Researcher: The target is a Roadblock/LAMTOR2 domain-containing protein from Thiothrix.

Target sequence: MFNQQGLSAFAQHLQANLPGIQAVQILTTEGLTLLSEANEAAEDQISALSAMLMSGASQLTRHLGNSQKTQGLIVCCEPSAYLVTAMNEDCMLGLQMPVEMGQPSLLAKVSHLISDHAASLRITH

Starting minibinder: SRVIILNFRVPGYDIKVYIITDDDGDGDVDNPEVVIFLMSLLAQLAYALAPIINDKEEEEENQ

Folding the sequences together gives this model.
């Protein structure tokens, strides 16, 4: 289960390390909002769409190989981009940004930040 | 990692999608049912993000 304070601290950390990010969302793999800085009217829809997009992308890539996993999607629609990626086994991260930031190399940087910071937030062992 | 690039033109939007995978295979993406499904979701996502875009456009039009 997820700690709300830990999720909020991670979202702040992402914003500090990725200047220009406009909103952070954290959602369950089923598409339920855990934390959102997006427009409150649309936050649940964006979370549901994020989960469905990841599922659809995984279905699409299944024809390419046996055990392919989608690391993430970046959706570019001028003037904005939206990145969605797995954070751990139970949740996903969504990032809204200016379209100029929406490049595949951003996913590698985001994944590195998730690995470093999410591990430090799991201090219950 | 592979980067798969999809381009969609839906009414009012040009959408480019990067799908990043763990696999290093070179197979083609060819599943039109899933592509149509993704296109529907992407159109909905574009509308869900519109308040950010609309706020900027209103300021420019109200000059």
């Amino acid at each position: 289960m997820f700690n709300q304070q830990g999720l909020s601290a991670f979202a702040q950390h992402l914003q500090a390390n990725l200047p220009g990010i406009q909103a952070v969302q954290i959602l369950t793999t089923e598409g339920l909002t855990l934390l959102s800085e997006a427009n409150e009217a649309a936050e649940d829809q964006i979370s549901a769409l994020s989960a469905m997009l990841m599922s659809g992308a995984s279905q699409l890539t299944r024809h390419l190989g046996n055990s392919q996993k989608t690391q993430g999607l970046i959706v570019c629609c001028e003037p904005s981009a939206y990145l969605v990626t797995a954070m751990n086994e139970d949740c996903m991260l969504g990032l809204q940004m200016p379209v100029e930031m929406g490049q595949p190399s951003l996913l590698a940087k985001v994944s590195h930040l998730i690995s470093d910071h999410a591990a430090s937030l799991r201090i219950t062992h | 990692s592979r980067v798969i690039i999809l381009n969609f033109r839906v009414p009012g939007y040009d959408i480019k999608v990067y799908i990043i995978t763990d696999d290093d295979g070179d197979g083609d993406v060819d599943n039109p049912e899933v592509v149509i499904f993704l296109m529907s979701l992407l159109a909905q996502l574009a509308y869900a993000l519109a308040p950010i875009i609309n706020d900027k456009e209103e300021e420019e039009e109200n000059q």

Modeller: All structures and binding changes here are computed predictions, not laboratory measurements.

Researcher: The first mutant combines Val3Phe, Val34Tyr and Leu49Thr. Binder Val3, on the first strand, touches target Pro104. On the binder's helix, Val34 meets target Gly56, Gln59 and Leu60, and Leu49 meets target Ile46 and Gln96. Is this a gain-of-affinity combination?

Modeller: No, predicted affinity falls sharply, and no reliable binding arrangement emerges. The rings may crowd the interface, or threonine may supply too little hydrophobic surface, but the effects can't be separated.

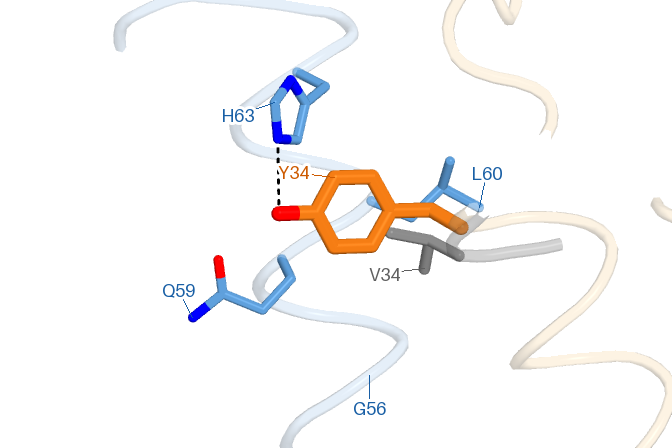
Val34Tyr beside target Gly56, Gln59, Leu60 and His63, with the old side chain gray, the new one orange and target residues blue. Each close-up shows one of several predicted models, with close polar atoms joined by dashes; a bond that most other predictions lack is treated as absent in the text.

Researcher: Binder Leu41 lies against Leu49, Met52 and Leu53 on a target helix. True or false: relative to the parent, Leu41Ile would favor binding.

Modeller: False; predicted binding is about the same, so the parent stays. Isoleucine keeps those partners, suggesting that either hydrophobic shape suits this patch.

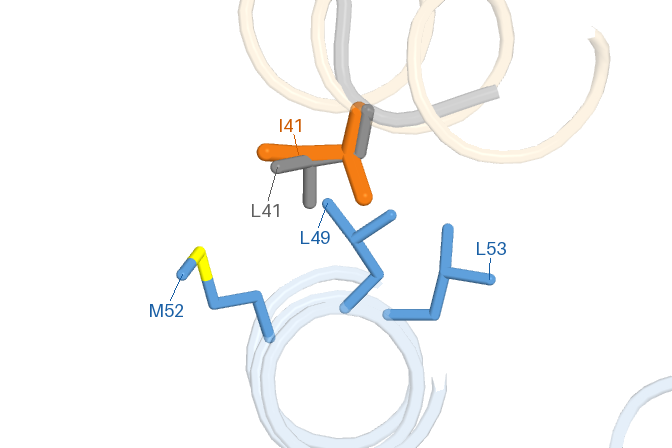
Leu41Ile with target Leu49, Met52 and Leu53.

Researcher: Thr21, on the binder's second strand, touches target Thr61. Should Thr21Gln go into the affinity-maturation round?

Modeller: No; it is predicted to undermine binding severely. The binder can't be placed with confidence, so there are no contacts to interpret. Possibly the longer side chain fits poorly where compact threonine sits.

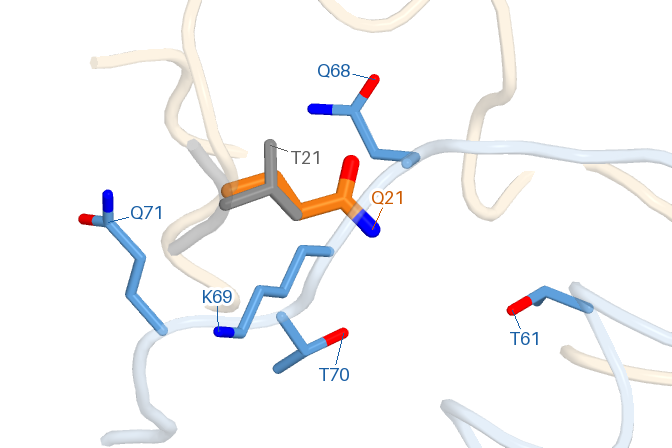
Thr21Gln with target Thr61 and Gln68 through Gln71.

Researcher: Binder Arg2 has no stable partner, Ile15 touches target Cys77, and Thr21 meets target Thr61. Do Arg2Lys, Ile15Val and Thr21Phe together raise affinity?

Modeller: No, they reduce predicted affinity. Phe21 reaches target Thr61 and Leu64, but Val15 only grazes the target strand, and the binder's helix loses some packing. Either the shorter valine or the bulky ring could be responsible.

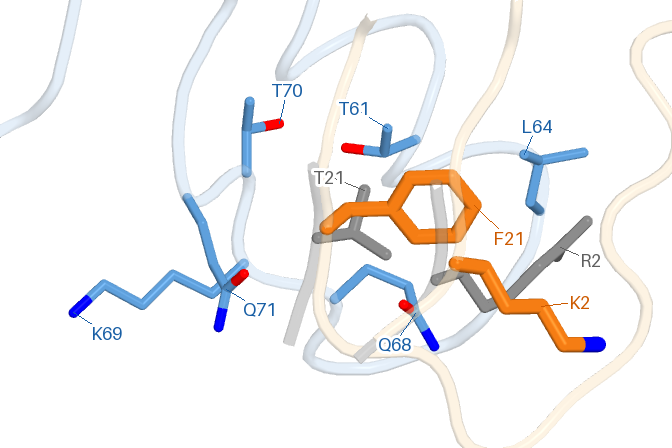
Thr21Phe and Arg2Lys with target Thr61, Leu64 and Gln68 through Gln71.

Researcher: Binder Ile20 makes backbone hydrogen bonds with target Gln71 and Gly72, and rests against Gln71, Ile74 and Leu107. True or false: Ile20Ser would favor binding.

Modeller: False; it is expected to disfavor binding strongly. Serine keeps the backbone bonds and adds a hydrogen bond to target Gln71, but the packing disappears. Strand pairing apparently needs hydrophobic burial alongside it.

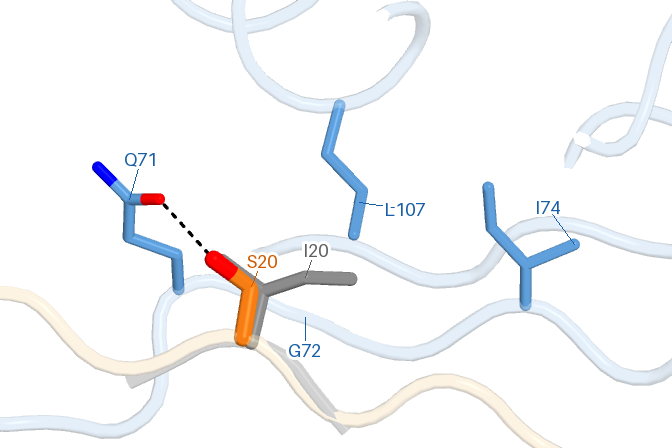
Ile20Ser with target Gln71, Gly72, Ile74 and Leu107.

Researcher: Ile53, late in the binder's helix, makes no consistent target contact. Should Ile53Tyr go into affinity maturation?

Modeller: Optional; modelled binding seems unaffected, and the parent stays. Tyrosine finds no lasting partner either, which probably explains the indifference.

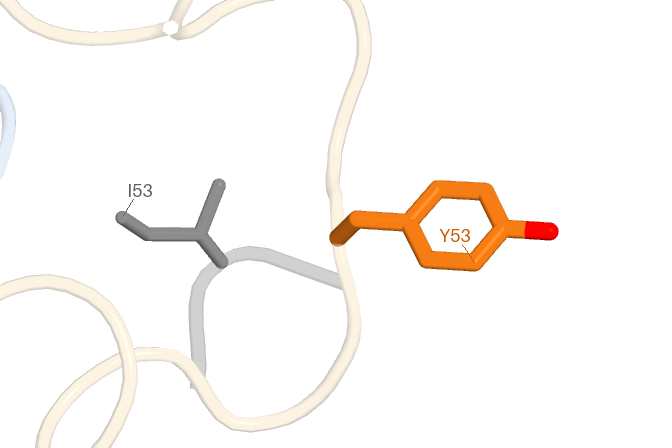
Ile53Tyr, with the old binder laid onto the new pose and no target residue near enough to draw.

Researcher: Binder Leu49 touches target Ile46 and Gln96. Is Leu49Phe a gain-of-affinity substitution?

Modeller: No, predicted affinity is essentially unchanged, so leucine stays. The ring keeps those partners and adds target Tyr82, but binder Ile19 loses target Leu73 and binder Leu38 loses target Leu53. The gain and losses may cancel.

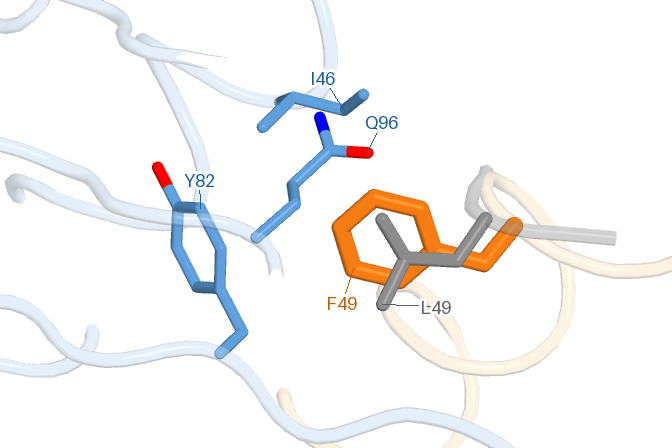
Leu49Phe with target Ile46, Tyr82 and Gln96.

Researcher: Binder Gly27, in a loop, brushes target Leu64; Leu41 covers target Leu49, Met52 and Leu53; Ile53 has no regular partner. True or false: Gly27Ala, Leu41Tyr and Ile53Val together would favor binding.

Modeller: False; computed binding hardly moves, and none is kept. Tyr41 covers the same patch, Ala27 still only brushes the target, and Val53 stays free. Position 41 seems tolerant of side-chain size.

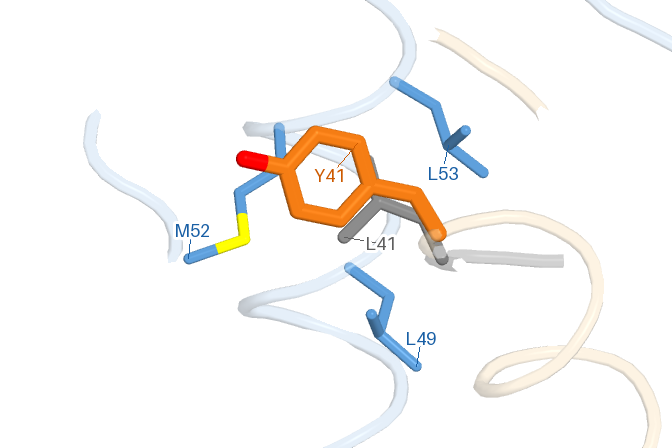
Leu41Tyr with target Leu49, Met52 and Leu53.

Researcher: Binder Arg2 has no persistent contact with the target. Does Arg2Asn belong in the maturation round?

Modeller: It's optional; predicted binding seems unaffected, and arginine stays. Asparagine doesn't engage the target either, so the charge probably matters little in this pose.

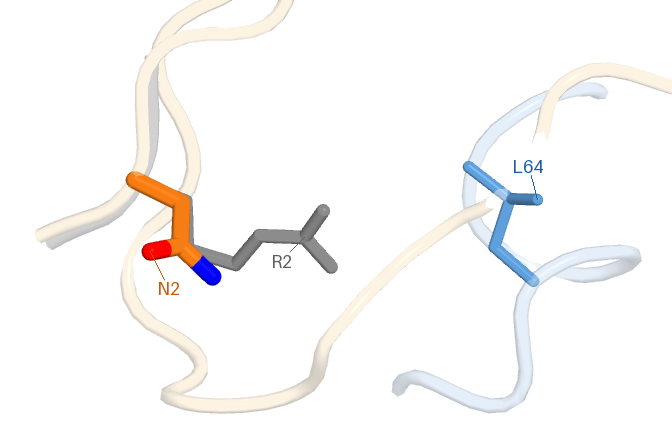
Arg2Asn with target Leu64.

Researcher: Ala50, on the binder's helix, also lacks a stable partner. Is Ala50Met a gain-of-affinity substitution?

Modeller: Yes, predicted affinity improves, and this mutant becomes the parent. Methionine reaches target Val75, Cys77, Ser80 and Ala81, plausibly filling a hollow that alanine is too short for. The pose also shifts, so that binder Val34 and Val35 lie against target His63, and binder Asp30 forms a backbone hydrogen bond with it.

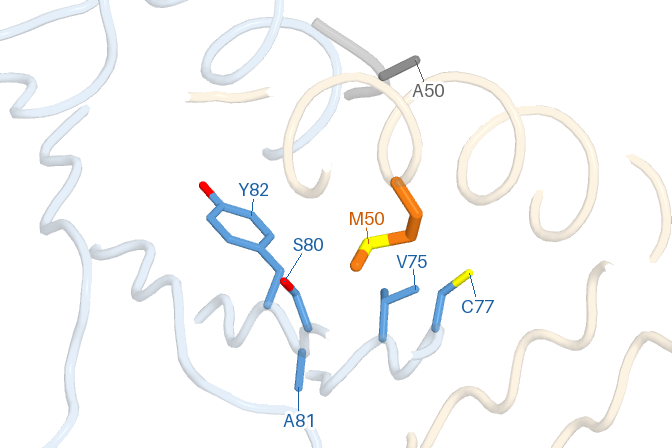
Ala50Met with target Val75, Cys77, Ser80, Ala81 and Tyr82, the old binder laid onto the new pose.

Researcher: Binder Tyr18 pairs its backbone with target Ile74 and touches Ile74, Cys76 and Pro104. Binder Met39 meets target Leu60, and Met50 has the partners just named. True or false: Tyr18Leu, Met39His and Met50Phe together would favor binding.

Modeller: False; they are predicted to disfavor it. Leu18 keeps the backbone bond but loses target Cys76, His39 lets go of target Leu60, and Phe50 misses target Val75. Each gives up nonpolar contact, so any could contribute.

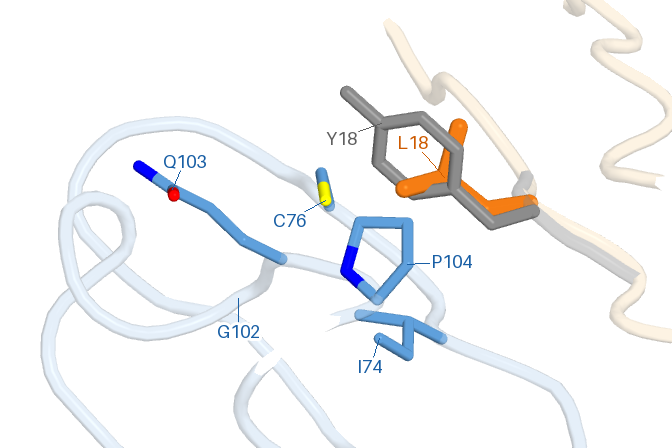
Tyr18Leu with target Ile74, Cys76 and Gly102 through Pro104.

Researcher: Binder Leu42 now spans Leu53, Gly56, Ala57 and Leu60 on the target helix. Should Leu42Ile go into affinity maturation?

Modeller: No; it seems to undermine modelled binding. Isoleucine retains only target Leu53, the pose shifts, and Asp30's bond to target His63 is lost. Leucine branches farther from the backbone, which may let it settle into the space over the small glycine and alanine.

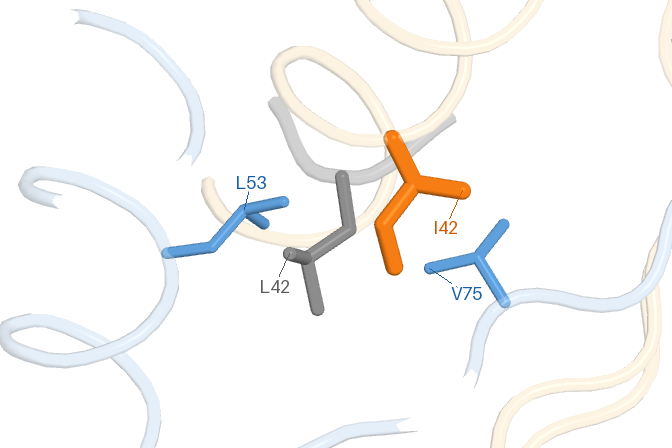
Leu42Ile with target Leu53 and Val75, the old binder laid onto the new pose.

Researcher: Asp30, in the binder's loop, bonds backbone to backbone with target His63. Does Asp30Lys raise affinity?

Modeller: No, it greatly reduces predicted affinity. Lys30 has no lasting target contact, the binder moves, and its Val34 and Val35 leave target His63. Lysine has the same backbone groups, so the effect is presumably indirect, perhaps through the reversed charge or an altered loop shape.

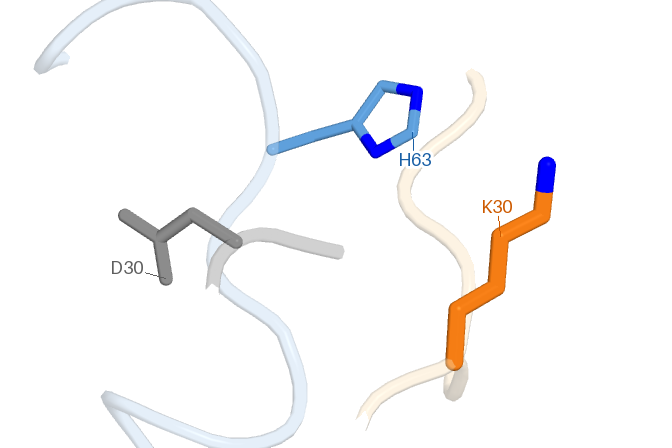
Asp30Lys with target His63, the old binder laid onto the new pose.

Researcher: Ile19, on the binder's second strand, rests on target Ala57. True or false: relative to the parent, Ile19Thr would favor binding.

Modeller: False; it is expected to disfavor binding. Threonine only skims target Ala57, Thr61, Thr70, Gly72 and Leu73. It is probably too small and polar to fill this space between the target's helix and strand.

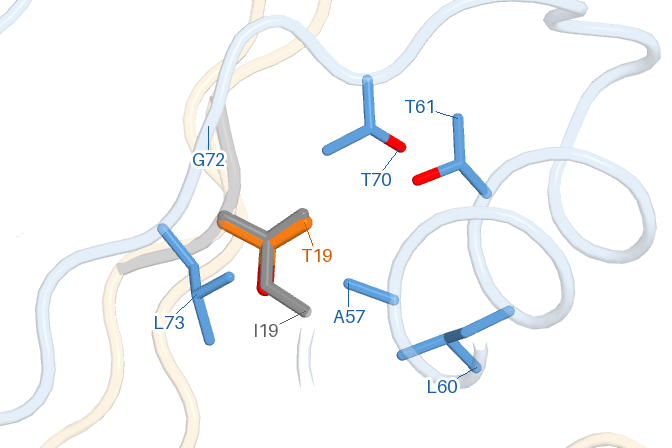
Ile19Thr with target Ala57, Leu60, Thr61, Thr70, Gly72 and Leu73.

Researcher: Binder Tyr13 touches target Cys77, Asp28 grazes target His63, Leu64 and Gly65, and Val34 meets target His63. Should Tyr13Lys, Asp28Arg and Val34Ala go into the maturation round?

Modeller: Yes; together they are predicted to boost binding, and they join Met50 in the new parent. The mutated positions keep much the same contacts. Elsewhere, binder Asp26 gains a backbone hydrogen bond with target Gly65, while Asp22 loses packing against target Gln71. The acidic loop may settle better, but no single mutation can be credited.

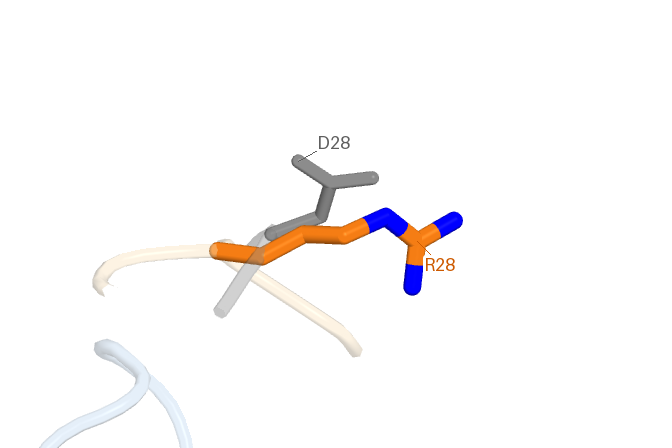
Asp28Arg, with no target residue near enough to draw.

Researcher: Binder Val17 touches target Val75, Gly25 skims target Gly65 through Ser67, and Leu38 meets target Gln59 and Leu60. Are Val17Ile, Gly25Glu and Leu38Thr a gain-of-affinity combination?

Modeller: No, computed affinity is about the same, so the parent stays. Ile17 and Thr38 keep their partners, and Glu25 merely brushes target Asn66. Binder Asn54 gains a hydrogen bond to the backbone of target Ser80, and Leu6 reaches target Leu60, perhaps offsetting hydrogen bonds lost by binder Thr21, Asp26 and Asp30.

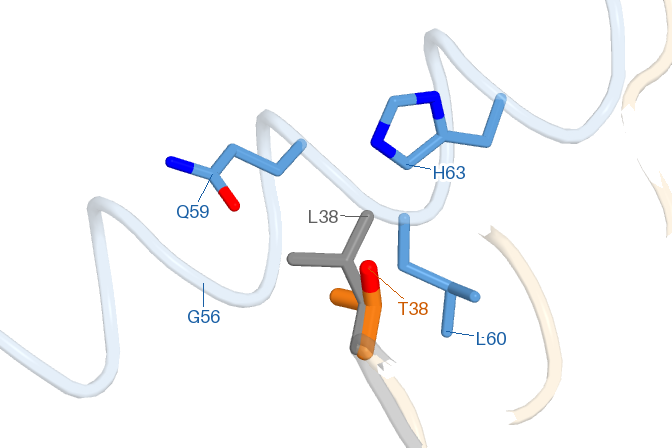
Leu38Thr with target Gly56, Gln59, Leu60 and His63.

Researcher: In this parent, Met50 nestles among target Val75, Cys77, Ser80, Ala81 and Tyr82. True or false: Met50Phe alone would favor binding.

Modeller: False; predicted binding is far weaker. Phenylalanine holds only target Cys77 and Ser80, the pose shifts, and the binder's loop loses its backbone bonds to target Gly65. A rigid ring apparently can't follow flexible methionine into this site.

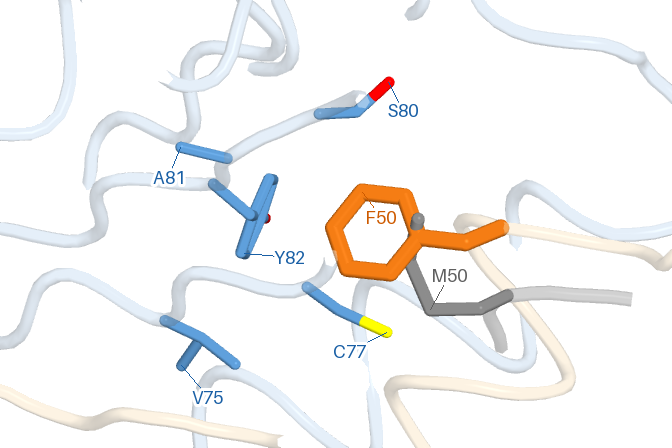
Met50Phe with target Val75, Cys77, Ser80, Ala81 and Tyr82, the old binder laid onto the new pose.

Researcher: Binder Thr21 now touches target Thr61 and Asn66 and hydrogen-bonds to the backbone of Lys69. Binder Val17 meets target Val75, and Gly25 skims the target loop. Should Val17Ile, Thr21Ala and Gly25Glu go into affinity maturation?

Modeller: Optional; predicted binding seems unaffected, and they aren't carried forward. Ala21 keeps only target Thr61, the other mutated positions keep their contacts, and binder Asn54 again bonds to the backbone of target Ser80. Position 21 seems to tolerate shrinking better than growing, though the accompanying mutations could mask a cost.

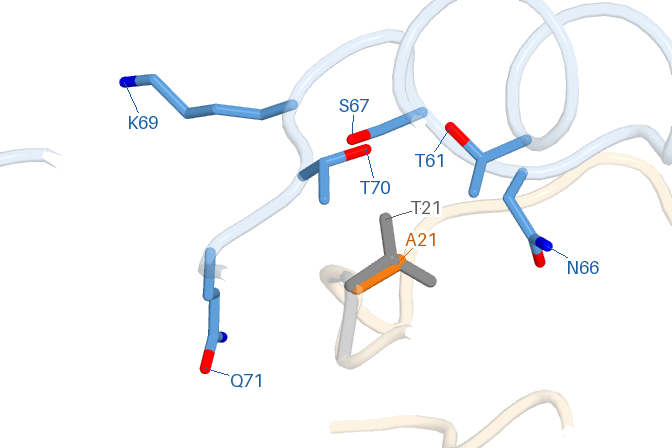
Thr21Ala with target Thr61, Asn66, Ser67 and Lys69 through Gln71.

Researcher: Binder Lys13 touches target Cys77, Arg28 grazes target His63 through Gly65, and Leu38 meets target Gln59 and Leu60. Do Lys13Ala, Arg28Lys and Leu38Ile raise affinity?

Modeller: No, predicted affinity is essentially unchanged, and the parent stays. Ala13 loses its contact, Lys28 makes a backbone hydrogen bond with target Leu64, and Ile38 adds target Gly56. These small changes may balance out.

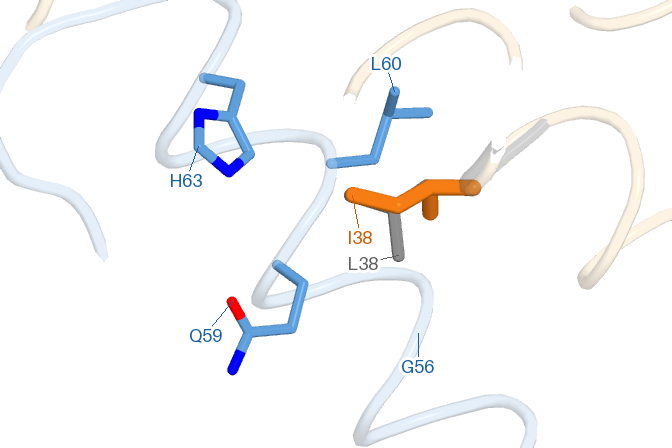
Leu38Ile with target Gly56, Gln59, Leu60 and His63.

Researcher: Which design comes out best overall?

Modeller: The one carrying Tyr13Lys, Asp28Arg, Val34Ala and Ala50Met. It is predicted to bind far better than the starting design, with a confidently modelled interface.

Final sequence: SRVIILNFRVPGKDIKVYIITDDDGDGRVDNPEAVIFLMSLLAQLAYALMPIINDKEEEEENQ

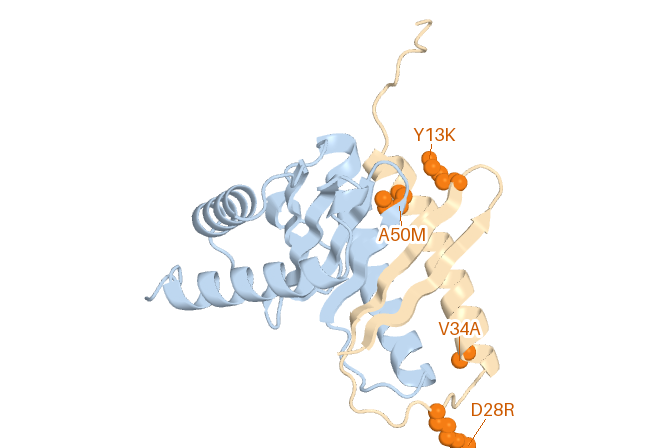
The whole final complex, with the target pale blue, the binder pale orange and side chains that differ from the start as orange spheres.

Researcher: What does this target want from a binder?

Modeller: The predictions favor a binder strand that pairs with the target's backbone from Lys69 to Cys76, supported by hydrophobic side chains. Isoleucine suits binder positions 19 and 20, and position 21 appears best kept small.

On the binder's helix, they favor leucine at 42, against the target helix from Leu53 to Leu60, and flexible methionine at 50, between target Val75 and Tyr82. In the binder's loop they prefer aspartate to lysine at 30, near target His63, although one mutant loses that backbone bond with no net predicted cost. Binder positions 38 and 41 seem more permissive.

They argue against small polar residues at 19 or 20, glutamine at 21, isoleucine at 42 and phenylalanine at 50. At those last two positions, being hydrophobic doesn't appear to be enough: the shape has to fit as well.